Reshaping a minibinder against a CheY-like receiver domain

Target sequence: MASPAKALNGLRILVVEDNFLAAEVIRVVLEDNGYTVVGPVGRVDDGVRLAEAEALDGAVLDVNLNGDRCFPIAETLRGRGVPFMFLTGYDSSSIPAELRDTQRLGKPILEQQLIDAIGDLLAG

Starting binder sequence: NEEEEERLIRLFLRILKKYPKEKAEEFIEDFIDYLEELPNKSIAPRLIEFMYKLLDELKKEEKEEKQ

Here is the predicted structure of the unmutated complex.
């Protein structure tokens, strides 16, 4: 039975992730918990386009998108005041200094960790 | 965390059964590569092992269907 997640219905979360199963897990988890998913998309240019055009309440960005970095998407969201988090799996992340305080979630994504992280993101 | 890993496995199965075996194998192979690039070894080894076993089972079925 749907529960407190129903109160979050309509909150729009951009998902940018190039691995198919990873993206589908994120989408299913978010939708099961009452969020509306924008995307998923796997390319930086598609992510920037959606980050510019869509009404968004938050975003989940894989740092590495098929060899490209998600940072142009992050900068777009920052300019619009949309909170976002990074999915990271790299030890030597080269996250720019101005984005170093961004909330991070380690890969592989686990359901409860994602839901908790999204709640923290949107509350702050 | 074994409980969350089990949930993740069940989500994979929900997702993968929507696809033909050949596509499911492709998605599994891509996800194994994704996991092998991760520095966090505590979660990935059991999940990688599961994904390899699932891949092996699908490949056996595919080979039998062709022969």
């Amino acid at each position: 039975m749907a529960s407190p997640a129903k109160a979050l219905n309509g909150l729009r979360i951009l998902v940018v992730e190039d691995n198919f199963l990873a993206a589908e897990v994120i989408r299913v988890v978010l939708e099961d918990n009452g969020y509306t998913v924008v995307g998923p998309v796997g390319r930086v240019d598609d992510g920037v386009r959606l980050a510019e055009a869509e009404a968004l309440d938050g975003a989940v960005l894989d740092v590495n998108l098929n060899g490209d970095r998600c940072f142009p998407i992050a900068e777009t969201l920052r300019g619009r005041g949309v909170p976002f988090m990074f999915l990271t799996g790299y030890d030597s992340s080269s996250i720019p200094a101005e984005l170093r305080d961004t909330q991070r979630l380690g890969k592989p994504i686990l359901e409860q960790q994602l839901i908790d992280a999204i709640g923290d993101l949107l509350a702050g | 965390n074994e409980e969350e890993e089990e949930r993740l496995i069940r989500l994979f199965l929900r997702i993968l059964k929507k696809y033909p075996k050949e596509k499911a194998e492709e998605f599994i192979e891509d996800f194994i590569d994704y996991l092998e690039e991760l520095p966090n070894k505590s979660i990935a080894p059991r999940l990688i092992e599961f994904m390899y076993k699932l891949l092996d089972e699908l490949k056996k079925e595919e080979k039998e269907e062709k022969q």

The target is a CheY or CheY-like receiver domain from Pseudomonadota, and the binder is a 67-residue helical minibinder. The site combines a largely hydrophobic target helix, bearing F20, L21, A22, V25 and V28, with loops bearing E17, N19, Y90 and K107 through L110. The binder meets it mainly with its first two helices and the loop after the second.

Every structure and binding outcome described here is computed, not measured. Each step makes substitutions in the running best, initially the starting binder, and is compared with it.

Carrying I15R, I43F and L47K, the binder is predicted to fall far short of the running best. Its I15, in helix 1, lies against target L21, E24 and V25, while loop residue I43 and helix 3 residue L47 meet target P108. The variant cannot be placed reliably. Putting charges into hydrophobic contacts is a plausible cause, but no substitution is isolated.

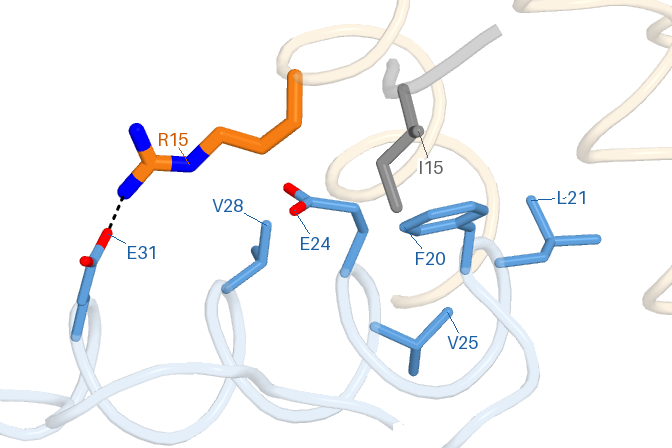
I15R, with the old side chain gray, the new one orange and target residues, including L21, E24 and V25, blue. These views use one predicted model apiece and draw its polar contacts as dashes; the text goes by what most predictions agree on, which may be fewer bonds.

The binding outlook for R7I is likely strongly negative. Binder R7, in helix 1, only grazes target E111 and Q112, yet with isoleucine no dependable complex emerges. So marginal a contact does not explain the loss.

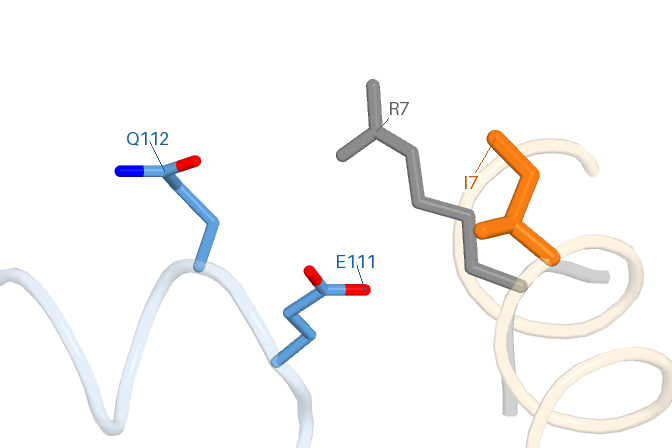
R7I laid onto the earlier pose, near target E111 and Q112.

Against the running best, L16I with I28L and L35I likely loses heavily on binding. Binder L16 rests on target L21 and binder L35 on target P108, while I28 has no lasting partner. The variant's placement is uncertain. These swaps keep size and hydrophobicity, suggesting that side-chain branching matters.

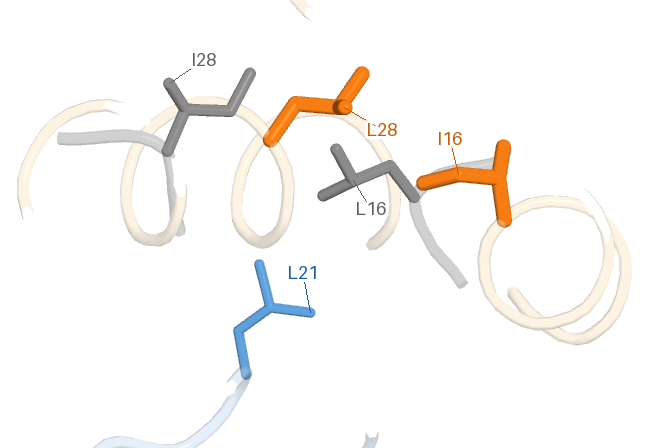
L16I and I28L with target L21.

With Y19H, I43L and L47I, the binder is predicted to underperform by a wide margin. Its loop residue Y19 covers target F20, and the other two sit against target P108. No convincing pose remains, perhaps because both patches are disturbed at once.

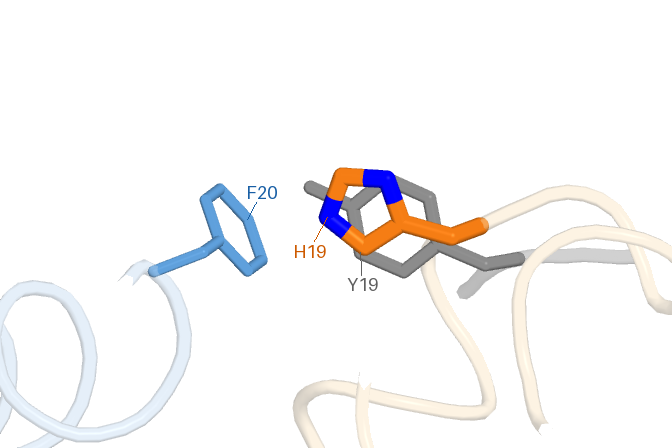
Y19H overlaid on the earlier pose, beside target F20.

For F31Y, the binding outlook is likely positive, and this variant becomes the running best. In helix 2, tyrosine keeps the phenylalanine's packing against target L21 and A22. Farther along, binder N40 and I43 take up contact with target Y90, while P39 leaves target G89 and Y90. The added hydroxyl shows no hydrogen bond to the target, so the benefit may be indirect, through this loop adjustment.

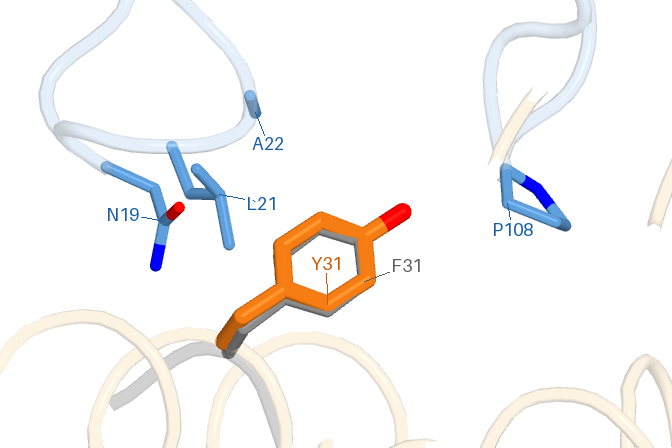
F31Y among target N19, L21, A22 and P108.

F27D likely loses on binding to the running best, which now carries Y31. This helix 2 position still touches target F20 and adds L21, but binder Y34 loses its hydrogen bond and packing with target E17. A carboxylate is probably a poor replacement for a ring against two hydrophobic side chains.

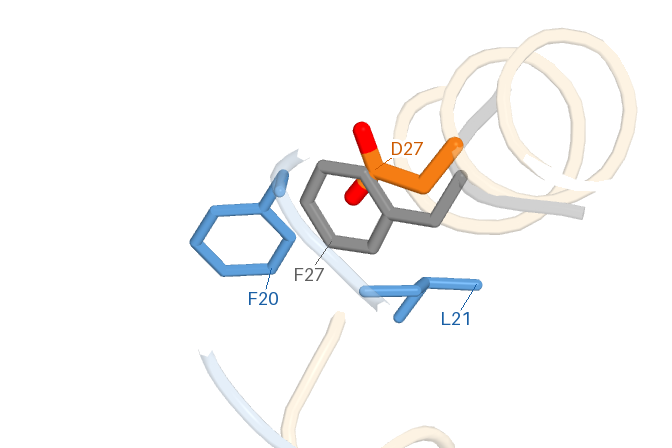
F27D beside target F20 and L21.

The binder carrying E4H, I15V and L16F is expected to bind far less well. In helix 1, E4 contacts target L110, and I15 and L16 share target L21. The variant finds no trustworthy pose. Shrinking one residue while enlarging its neighbor may spoil the fit around L21.

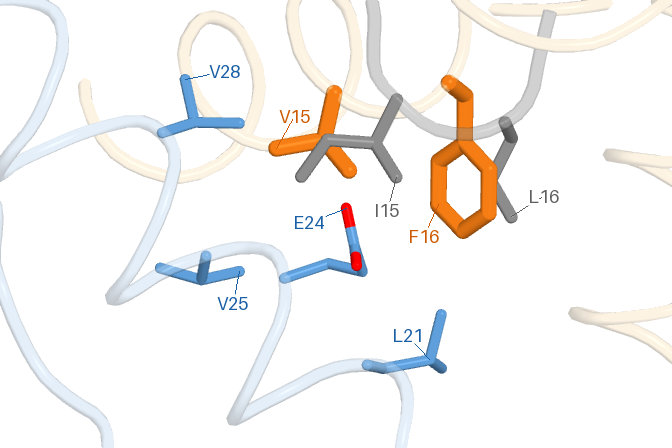
I15V and L16F facing target L21, E24, V25 and V28.

R10K has a likely neutral binding outlook and is not kept. Neither side chain at this helix 1 position engages the target consistently, and the positive charge is preserved.

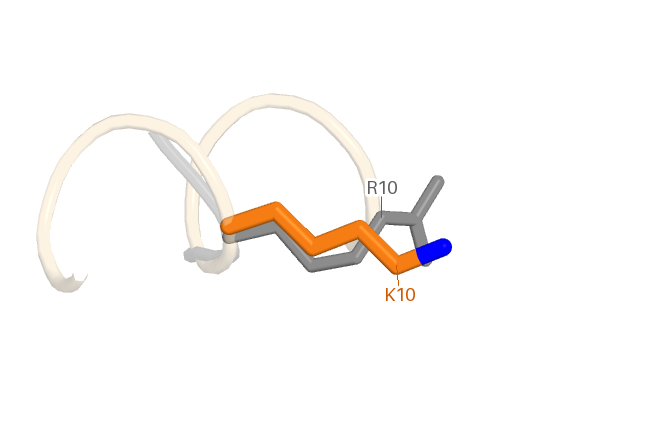
R10K, with no target residue close enough to draw.

Together, L8Y, Y19I and I43M likely lose badly on binding. Binder position 8 keeps target V25 but loses L110, position 19 stays on target F20, and position 43 trades target Y90 and P108 for L110. The hydrogen bond from binder Y34 to target E17 also disappears. Each new residue finds a partner, yet the wider interface seems to suffer.

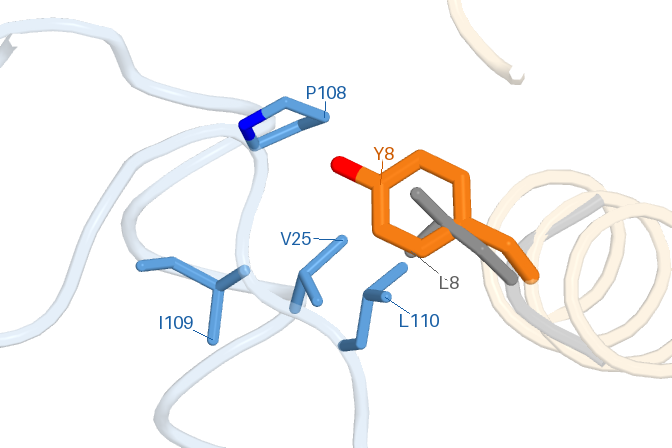
L8Y near target V25, P108, I109 and L110.

With R7H, K18E and Y31H, predicted binding falls far below the running best. Binder K18 lies near the like-charged target R27, so glutamate looks attractive, but the variant has no reliable placement. Any relief may be outweighed by the smaller, more polar histidine facing target L21 and A22, or by the change near target E111 and Q112.

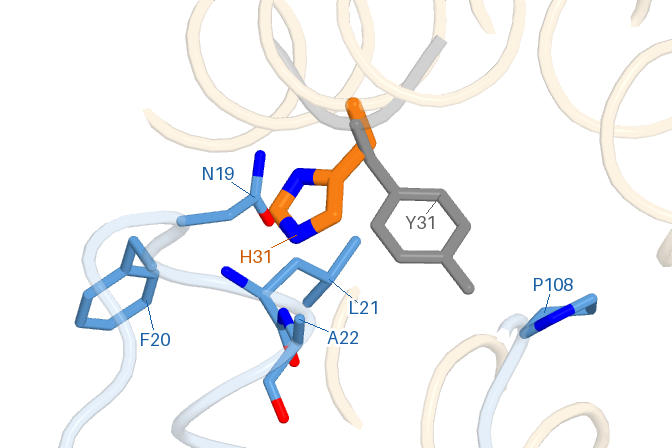
Y31H laid onto the earlier pose, near target N19, L21 and A22.

For E4D, P39A and L47P, the predicted binding outlook is sharply negative. The shorter D4 hardly reaches target L110, A39 gives up a contact with target D91, and P47 leaves target P108. Proline may also distort helix 3, since it cannot donate a backbone hydrogen bond.

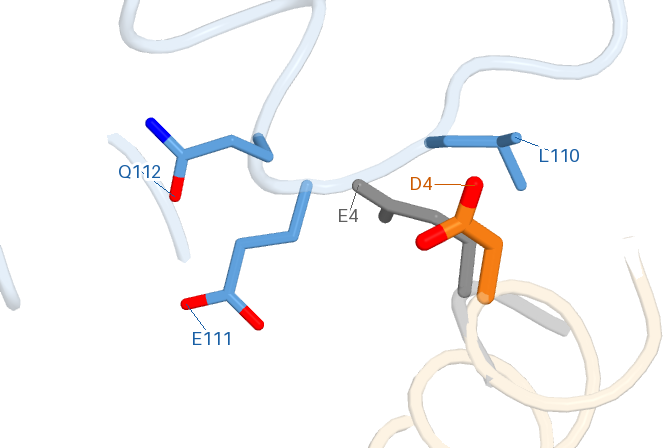
E4D beside target L110, E111 and Q112.

Against the running best, L11N, I15Q and M51H likely lose by a large margin, and the binder sits differently. Position 11 lets go of target E111, and Q15 merely brushes target V28 and D32. From helix 3, H51 hydrogen-bonds to target E24 and R27. These polar contacts apparently cannot replace the former hydrophobic packing.

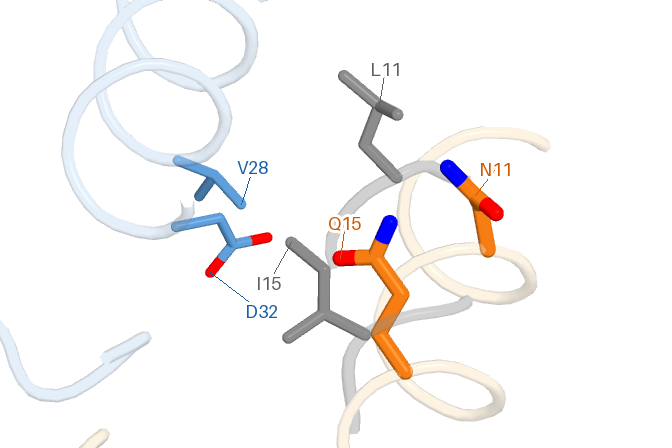
I15Q and L11N near target V28 and D32, with the old binder laid onto the new pose.

Carrying E37K, the binder is predicted to roughly match the running best, which stays. This helix 2 position has no regular target partner with either charge. Binder I15 loses contact with target L21, at no evident cost.

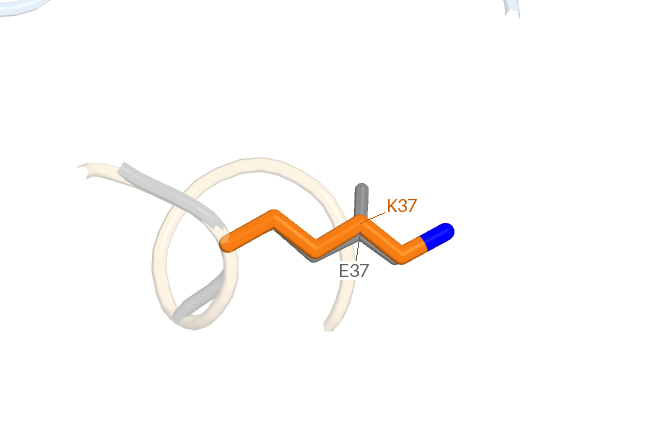
E37K, with no target residue within drawing range.

For K18W, Y31F and Y34W, the binding outlook is likely very poor, with no credible pose. The set removes the like charge near target R27, undoes the earlier gain and replaces binder Y34, which nestles among target E17, N19, A22 and K107. Tryptophan is bulkier and lacks the hydroxyl, so it may fit badly there, though its share is unknown.

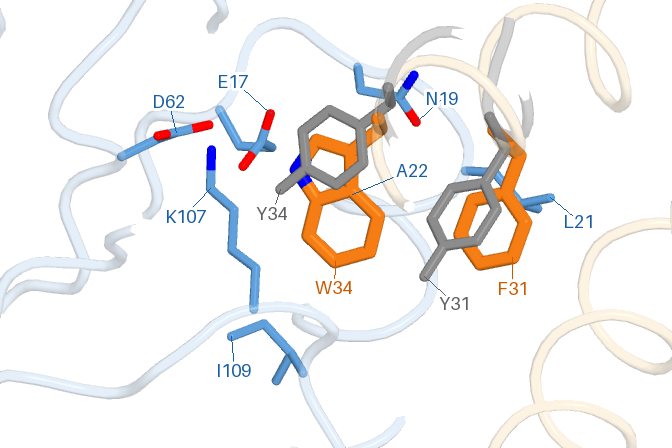
Y34W and Y31F overlaid on the earlier pose, with target E17, N19, L21, A22, D62 and K107.

L11I likely ties on binding and is not carried forward. In helix 1, isoleucine contacts target V25 and V28 where leucine contacts target E111, apparently an even trade.

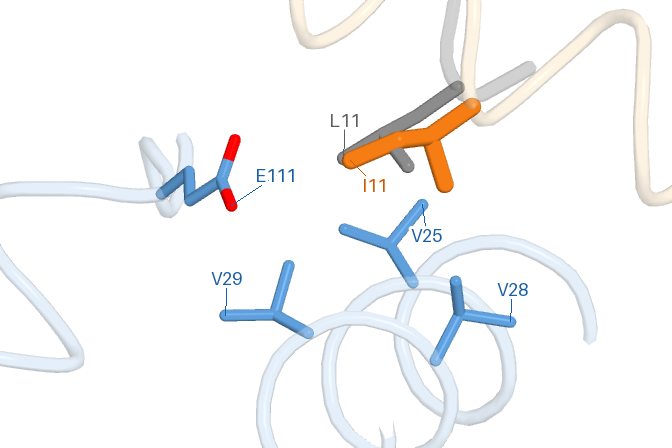
L11I among target V25, V28, V29 and E111.

With L8M, Y34F and I43A, the binder is predicted to underperform the running best. M8 keeps the leucine's partners and adds target E111. F34, lacking a hydroxyl, cannot hydrogen-bond to target E17, and the small A43 loses target Y90 and P108. Either loss could account for the decline.

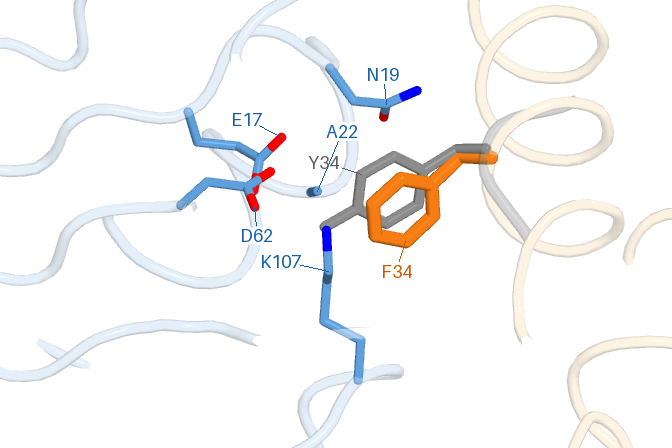
Y34F with target E17, N19, A22, D62 and K107.

The binding outlook for N40F is likely neutral, so the running best stands. Binder loop positions 40 and 43 both release target Y90 while P39 returns to it, suggesting that this loop has several comparable arrangements.

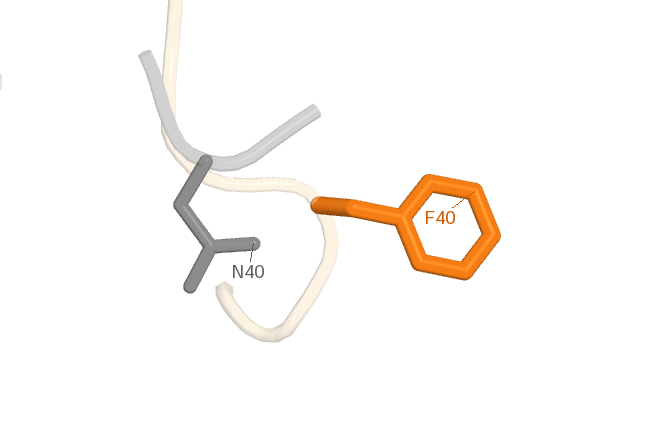
N40F, with the old binder laid onto the new pose and no target residue near enough to draw.

Against the running best, E3Q, R7I and L47I likely win on binding, and all three are kept. I7 packs against target E111, which arginine only grazed, Q3 remains without a steady partner, and I47 withdraws from target P108. Binder Y34 gains a hydrogen bond to target D62. R7I alone fared far worse in the starting binder, so its effect seems to depend on Y31 or the accompanying substitutions, and none can take sole credit.

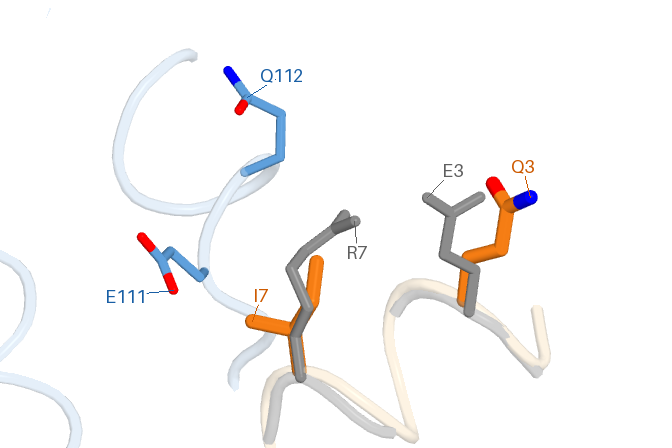
R7I and E3Q with target E111 and Q112.

Carrying L11A, P39E and Y52E, the binder is predicted to trail the new running best by far. A11 settles against target E24 and V25, E39 meets target Y90, and position 52 stays off the interface. Binder Q3 and R10 gain polar contacts, but L8 loses target V25 and L110, and F12 loses target L21. Helix 1 may have shifted at the expense of its hydrophobic packing.

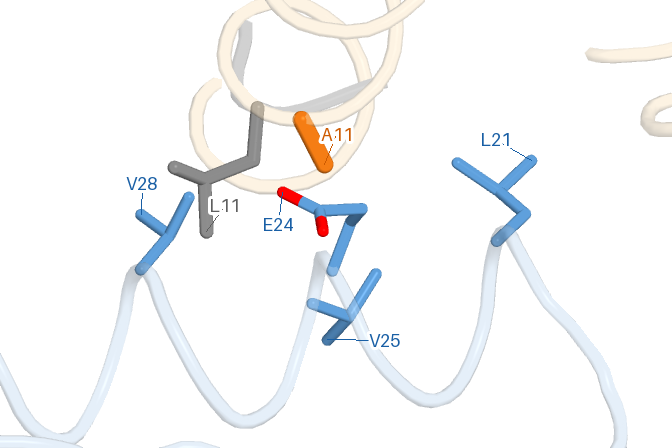
L11A near target L21, E24, V25 and V28, with the old binder laid onto the new pose.

The best design overall carries E3Q, R7I, F31Y and L47I. Its interface is confidently modelled, and it is predicted to bind far better than the start.

Final binder sequence: NEQEEEILIRLFLRILKKYPKEKAEEFIEDYIDYLEELPNKSIAPRIIEFMYKLLDELKKEEKEEKQ

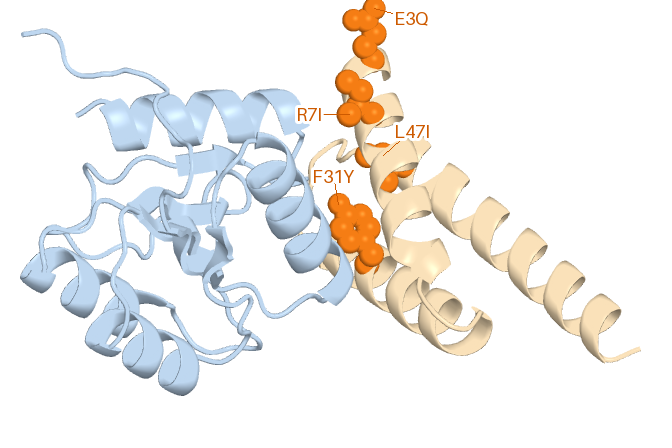
The final complex, with the target pale blue, the binder pale orange and the side chains that differ from the start as orange spheres.

The predictions favor a hydrophobic face on binder helix 1, with L8, F12, I15 and L16 covering the patch around target L21 and V25. At its edges, binder E4 reaches target L110 and the Q112 backbone, R14 forms a salt bridge with target D32, and I7 suits target E111 in the final context. They also favor binder rings at 19 and 27 against target F20, tyrosine at 31 over target L21 and A22, and tyrosine at 34 to hydrogen-bond with target E17 and D62. The binder's aliphatic L35, L38 and I43 cover the target loops at Y90, K107 and P108.

The predictions disfavor aspartate at binder position 27 and, on the weaker evidence of combined substitutions, polar residues at 15, loss of either tyrosine at 31 or 34, and proline in helix 3. Even conservative swaps in the packed face can be costly in combination, whereas single changes at positions 10, 11, 37 and 40 make little predicted difference in the forms tried.